# Shaping a minibinder against a hydrogenase maturation protease

The target was a hydrogenase maturation protease from Haloferacales, possibly a single domain of the full protein. Its binding site was formed by helices and the loops beside them.

Target sequence: MRDSDGSGSLDPQSAAERGQTVSDQPRPGSGHGHSKGRSYGTTAGLIAGDRSASQLVVGVGYPYLSDLAVGNVVADRLGKCQLPDVAVADCSHTPIAAYQTITVGEYDTVVVVGARKRGDGLNTGTPSADPGRIHTYPTADVPVPESDIVDRLAECAMGSNTVENVVITTKALGEFPADSTVIDIEPEYDSWGLTVDEFSPSVADRFDDLLDRVLECLERDYSLE

Starting binder, 63 residues with three helices: SRRQELLAMFIALQMLADNGGDIDPDDDDAVQELADSFRRYSGDTMSIPTLRRILKEAKKRFE

Predicted structure:
């Protein structure tokens, strides 16, 4: 039996239509014909601004999975700010939507924000090595594992929508603007929550710092009077 | 090109994930859906035989 078949978004498992697979995978109905209405070629993914902006912020993560939703929450907060000349995307669905959003526009810079685990065992349920620590680095510093790229893309396609996988996918299939940055925070909790922003104390205590870091990065690219 | 084949592979894997692996690469409608998606994402076309091969390869890796 088909799980969810992809219309309306690229759902978890199979049916993440722009946020949640829970619905209909919008009307996928199937992998054939007009069933799901899913469109891999859309540029829908912006929650604020448009493709004429000079900068893009991409929030990456898993809504409702505790600290792993932090990128989505940053995107929501910045989208409500309506920053001039900044587009904002919430890439909680599928890695290809993130790739498309990044590469279809002609942004001068892209900032990718989300949680990223570090440490010896990167298993679900295990906290990162230093929860709450914030890292800032250029996308150019993220290596593309050429010998494993197809296997890595398979992980991305099956719902591993992590900061690393978005960056690797984008670099493998396209390219970032030269002045593009990753800002990530080390998570502690990755369990289901009742709300989209149910963070651990480690991440909650640093959330305003994370947001300030993203805003600071964006201001370096503005022409101010 | 290598990037185009990677993109088609990614789309095929995405289609399989969305359908729990229940896609038959010998079904012309499935291959056509991959073709339509590839065109939407890339702005280019790829031959049906090539896309069928890629869908078959994606199915092996999905399993």
């Amino acid at each position: 039996m088909r799980d969810s078949d992809g219309s309306g978004s690229l759902d978890p498992q199979s049916a993440a239509e722009r946020g949640q697979t829970v619905s209909d995978q919008p009307r996928p109905g199937s992998g054939h014909g007009h069933s799901k209405g899913r469109s891999y070629g859309t540029t829908a993914g912006l929650i604020a601004g448009d493709r004429s902006a000079s900068q893009l912020v991409v929030g990456v993560g898993y809504p409702y999975l505790s600290d792993l939703a932090v990128g989505n929450v940053v995107a929501d907060r910045l989208g409500k700010c309506q920053l001039p000349d900044v587009a904002v995307a919430d890439c909680s669905h599928t890695p290809i939507a993130a790739y498309q959003t990044i590469t279809v526009g002609e942004y001068d810079t892209v900032v990718v924000v989300g949680a990223r685990k570090r440490g010896d065992g990167l298993n679900t349920g295990t906290p990162s090595a230093d929860p709450g620590r914030i890292h800032t680095y250029p996308t150019a510093d993220v290596p593309v594992p050429e010998s494993d790229i197809v296997d890595r893309l398979a992980e991305c396609a099956m719902g591993s929508n992590t900061v690393e996988n978005v960056v690797i996918t984008t670099k493998a299939l396209g390219e970032f603007p030269a002045d593009s940055t990753v800002i990530d925070i080390e998570p502690e909790y990755d369990s289901w929550g009742l709300t989209v922003d149910e963070f651990s104390p480690s991440v909650a205590d640093r959330f305003d710092d994370l947001l300030d870091r993203v805003l600071e990065c964006l201001e370096r690219d503005y022409s101010l009077e | 090109s290598r990037r185009q084949e990677l993109l088609a592979m990614f789309i095929a894997l995405q289609m399989l994930a969305d359908n729990g692996g229940d896609i038959d690469p010998d079904d012309d409608d499935a291959v056509q859906e991959l073709a339509d998606s590839f065109r939407r994402y890339s702005g280019d076309t790829m031959s049906i035989p090539t896309l069928r091969r890629i869908l078959k390869e994606a199915k092996k890796r999905f399993e």

All structures and outcomes described here were predicted by computation, and none was measured.

Binder helix 1 initially lay against target P95, I96, L173 and the helical stretch from I149 to M158. Helix 2 met target Y40, G41, I96 and Q100, while helix 3 reached V150, D151 and M158. Each mutant was compared with the baseline, meaning the best design up to that point. All mutations were in the binder.

## Helices 1 and 2 near target Y40 and I96

With D18E applied, predicted binding was enhanced. On helix 1, D18 had formed a salt bridge with target R38 and a hydrogen bond to target Y40, whereas the longer glutamate had no steady partner. The binder shifted, its L13 meeting target M158, while its Q14 and R40 gained hydrogen bonds to target T94 and Q100. The benefit may therefore have been indirect. D18E entered the baseline.

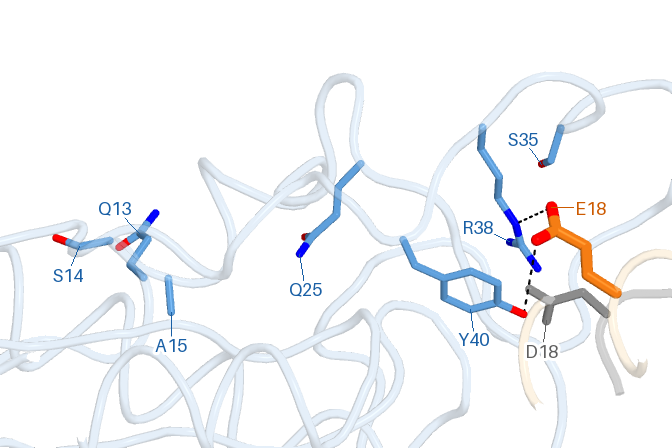
D18E, with the old side chain gray, the new one orange and target residues, including R38 and Y40, blue. Each close-up shows one of several predicted models, with close polar atoms joined by dashes; a bond that most other predictions lack is treated as absent in the text.

Our model estimated that Y41Q left binding about the same. The helix 2 tyrosine had rested on target I96, A97 and Q100, with a backbone hydrogen bond to Q100. Glutamine gave up the packing but still hydrogen-bonded to Q100. Helix 1 exchanged several contacts as the binder moved, perhaps compensating. The mutation was not kept.

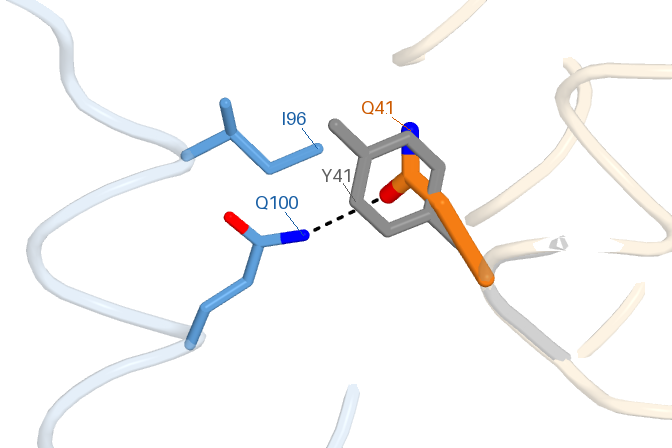
Y41Q beside target I96 and Q100, with the old binder overlaid on the new pose.

With Q14V, the binder was predicted to bind far more tightly. On helix 1, Q14 had hydrogen-bonded to target T94, while valine nestled against target I96 and A157. A compact nonpolar side chain probably suited these hydrophobic neighbors better than an amide. Among other changes in the shifted pose, binder R3 gained a salt bridge with target E175. Q14V was carried forward.

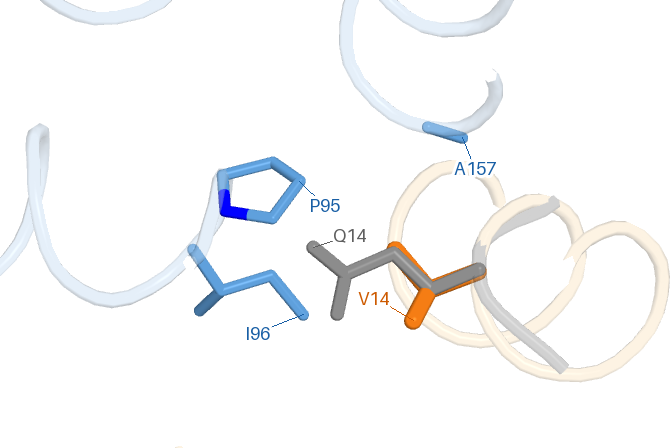
Q14V beside target P95, I96 and A157, with the old binder overlaid on the new pose.

## The target helix around L153, and binder helix 2

For L13I, the computed verdict was strongly detrimental. Leucine had reached from helix 1 to target L153 and A154. Isoleucine met A154 and A157 instead, and binder A17 lost target M158 as the pose moved. The two side chains are equal in size, so branching closer to the backbone may have spoiled the fit. Leucine stayed.

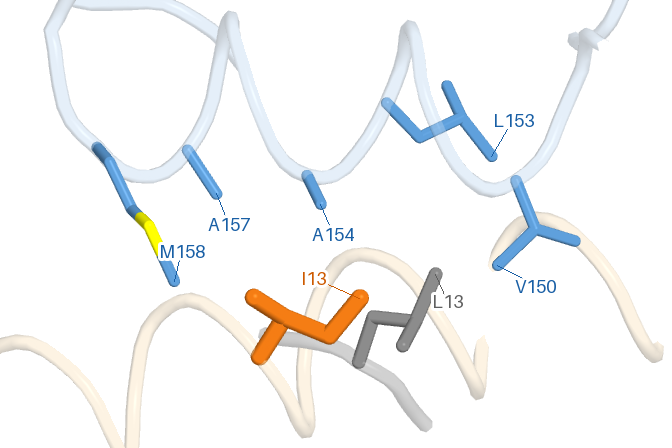
L13I among target V150, L153, A154, A157 and M158.

With M9W+Y41H applied, modelled binding was greatly reduced. On helix 1, tryptophan kept methionine's contact with target V150 and added L153, which binder L13 no longer reached. On helix 2, histidine retained target I96 and Q100 but lost Y40. Binder R3 also lost its salt bridge. The bulky indole may have displaced helix 1, but neither mutation was tested alone, and both were dropped.

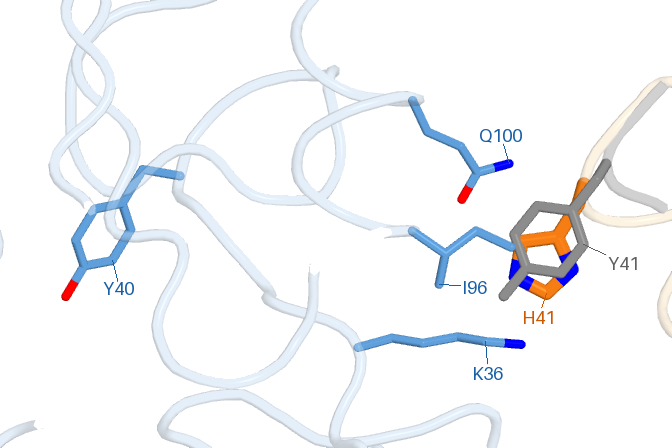
Y41H with target K36, Y40, I96 and Q100.

Our model estimated that E33M made little difference to binding. Although the pose shifted, neither side chain at this helix 2 position held a steady target contact, which probably explained why removing the charge mattered so little. The baseline stood.

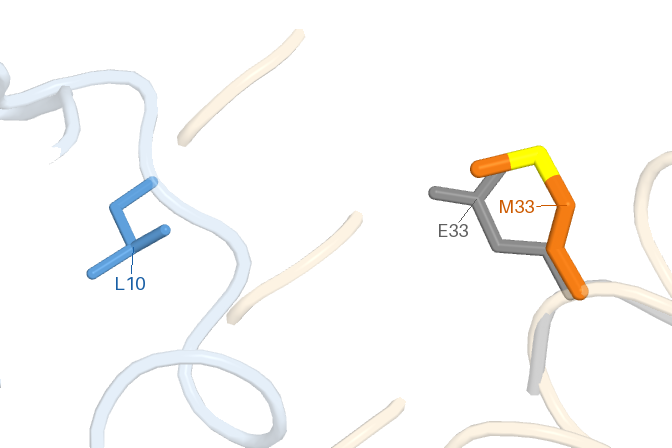
E33M with target L10.

## Helices 2 and 3, and the surface around target D151

With S37E+R61Y, the binder was expected to bind much more tightly. Position 37 on helix 2 had no lasting target contact before or after. On helix 3, R61 had lain against target V150 and formed a salt bridge with D151. Tyrosine covered V150, D151 and A154 and hydrogen-bonded to D151. Elsewhere, binder F10 exchanged target A157 for Y99. A ring offering both packing and a polar tip was a plausible explanation, although the mutations were never separated. Both joined the baseline.

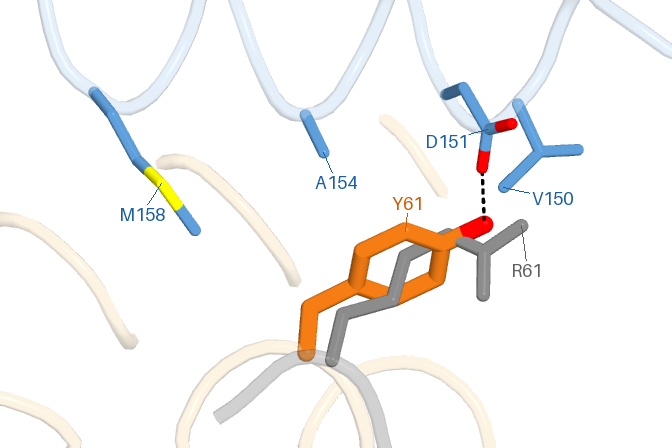
R61Y with target V150, D151, A154 and M158.

## Helix 1 near target Y99 and L173

The L7Y mutant was computed to be strongly detrimental. Leucine had leaned on target Y99. Tyrosine kept that contact, added target L173 and hydrogen-bonded to Q100. However, the binder shifted, separating its F10 from target Y99 and its Y41 from target T42. The larger ring may have made its contacts at the expense of the overall fit, and it was not kept.

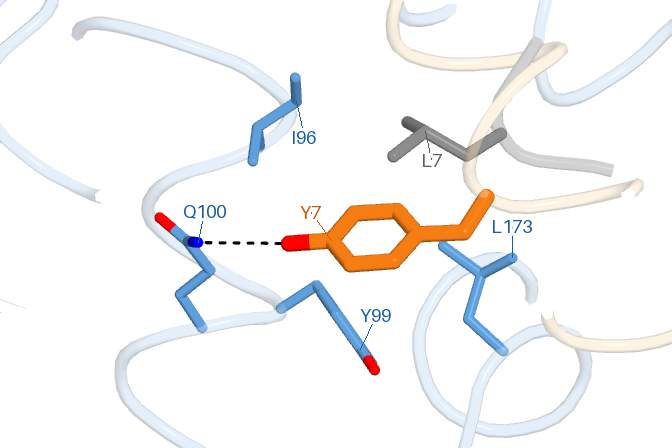
L7Y among target I96, Y99, Q100 and L173.

With R3L+V14I applied, predicted binding was reduced. Leucine at position 3 still touched target L173 but could not replace arginine's salt bridge with E175 or its hydrogen bond to the G174 backbone. Isoleucine at position 14 added target P95 to valine's contacts, while binder L7 and F10 lost target Y99. Either the missing polar bonds or crowding at position 14 could have been responsible. The pair was discarded.

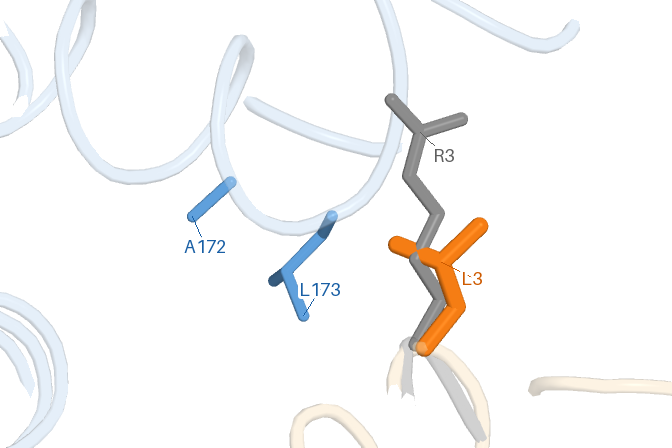
R3L beside target A172 and L173, with the old binder overlaid on the new pose.

## Helix 2 at target Q100

Our model estimated that Y41Q, tried again on the current baseline, diminished binding. Glutamine retained packing with target I96 and Q100 and hydrogen-bonded to Q100, but lost tyrosine's contact with T42. The same mutation had been roughly neutral earlier, suggesting that its effect depended on the surrounding interface. Tyrosine remained.

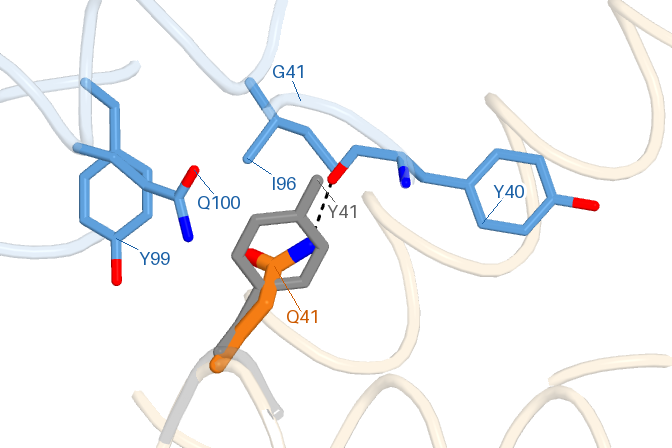
Y41Q near target Y40, I96, Y99 and Q100, with the old binder overlaid on the new pose.

With Y41A, the binder was predicted to bind about as tightly as the baseline. Alanine surrendered the ring's packing on target T42, I96 and Q100, but touched Y40 and preserved the backbone hydrogen bond to Q100. New contacts, including a salt bridge from binder E18 to target R38, may have compensated. The ring thus seemed dispensable, though the baseline was unchanged.

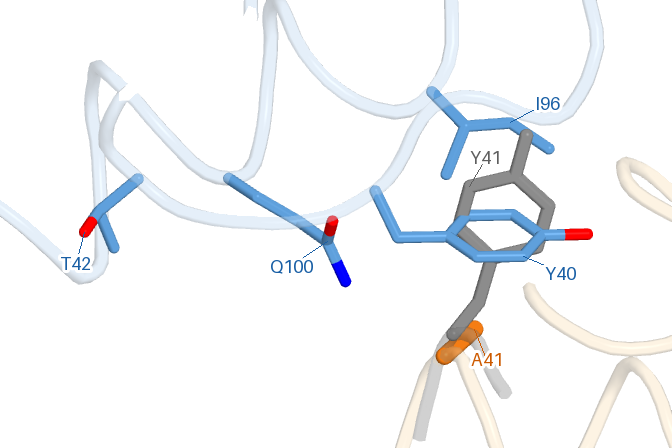
Y41A with target Y40, T42, I96 and Q100.

## Helix 1 and the end of helix 2

For F10Y, the computed verdict was detrimental. Phenylalanine on helix 1 had sat among target P95, I96, Y99, L153, C156 and L173. Tyrosine gained A157 and a hydrogen bond to the I96 backbone, but lost P95 and Y99. That bond probably did not repay the cost of placing a hydroxyl in a largely nonpolar pocket. F10 was retained.

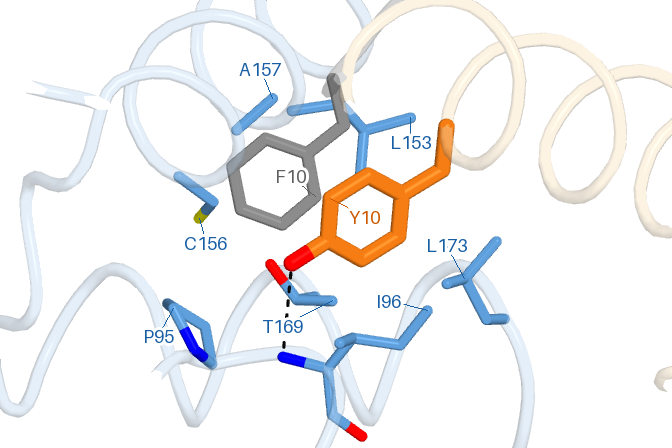
F10Y among target residues including P95, I96, L153, C156 and L173.

With L13M+G43V applied, modelled binding weakened. Methionine met target L153 and A154 as leucine had, while valine in the loop after helix 2 lost glycine's faint contact with target Y40. Binder L7 and F10 parted from target Y99, and binder M9 from target V150. Methionine's flexibility or valine's restriction of the loop might have contributed, but the pair could not distinguish them. Neither was kept.

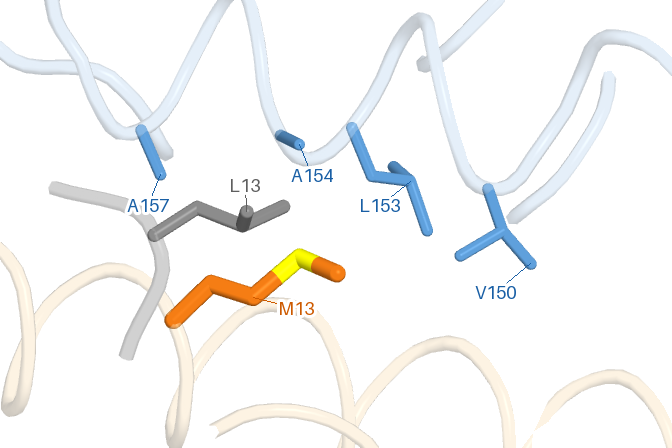
L13M with target V150, L153, A154 and A157.

Our model estimated that S42F diminished binding. Serine at the end of helix 2 had only grazed target Y40, and phenylalanine merely brushed target Y99. The pose moved, costing binder Y41 its contact with target T42 and its backbone hydrogen bond to Q100. The added bulk seemed to disturb its neighbors for little return, and serine stayed.

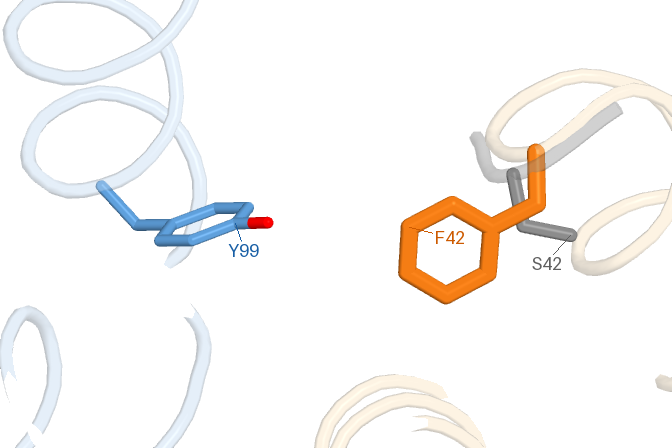
S42F near target Y99, with the old binder overlaid on the new pose.

With L7M, the binder was predicted to bind far less tightly. Where leucine had packed against target Y99, methionine only skimmed Y99 and L173. In the shifted pose, binder F10 lost target Y99 and binder I11 lost target I96. Together with L7Y, this suggested that leucine's particular shape helped seat helix 1. The mutation was dropped.

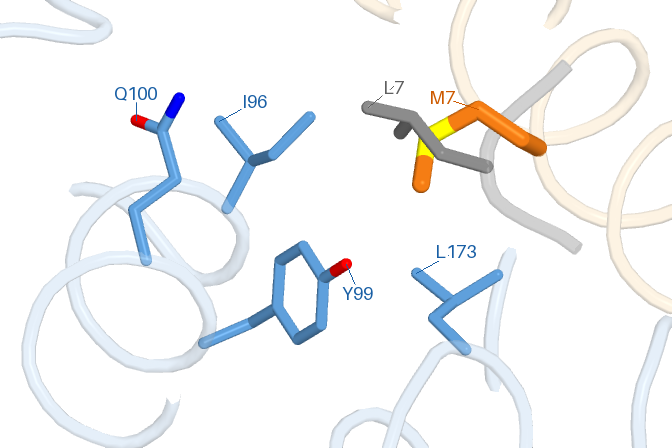
L7M with target I96, Y99, Q100 and L173.

## The interface as a whole

The best design carried Q14V+D18E+S37E+R61Y and was predicted, with a confidently modelled interface, to bind far better than the starting binder.

Final sequence: SRRQELLAMFIALVMLAENGGDIDPDDDDAVQELADEFRRYSGDTMSIPTLRRILKEAKKYFE

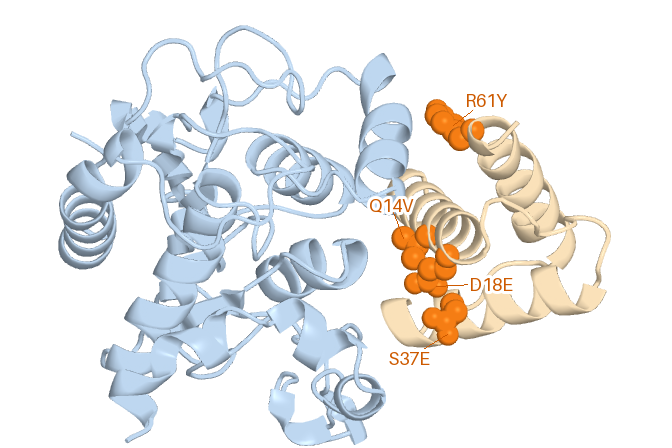
The final complex, with the target pale blue, the binder pale orange and the side chains that differ from the start as orange spheres.

The predictions favored a closely fitted nonpolar face on binder helix 1: phenylalanine at position 10 in the pocket between target I96, L153 and L173, a compact valine at 14 against I96 and A157, and leucines at 7 and 13 against Y99 and L153 respectively. At the edges, the favored design used binder R3 to bond with target G174 and E175, and binder Y61 to cover target V150, D151 and A154, although both positions were changed only in pairs. Glutamate was preferred to aspartate at position 18 despite having no steady contact, and position 41 accepted tyrosine or alanine, each with a backbone hydrogen bond to target Q100.

The predictions argued against a hydroxyl on the ring at binder position 10, isoleucine at 13, tyrosine or methionine at 7, a bulky ring at 42 and, in the final setting, glutamine at 41. On this target, they appeared to favor matching shape over simply adding size or hydrogen bonds.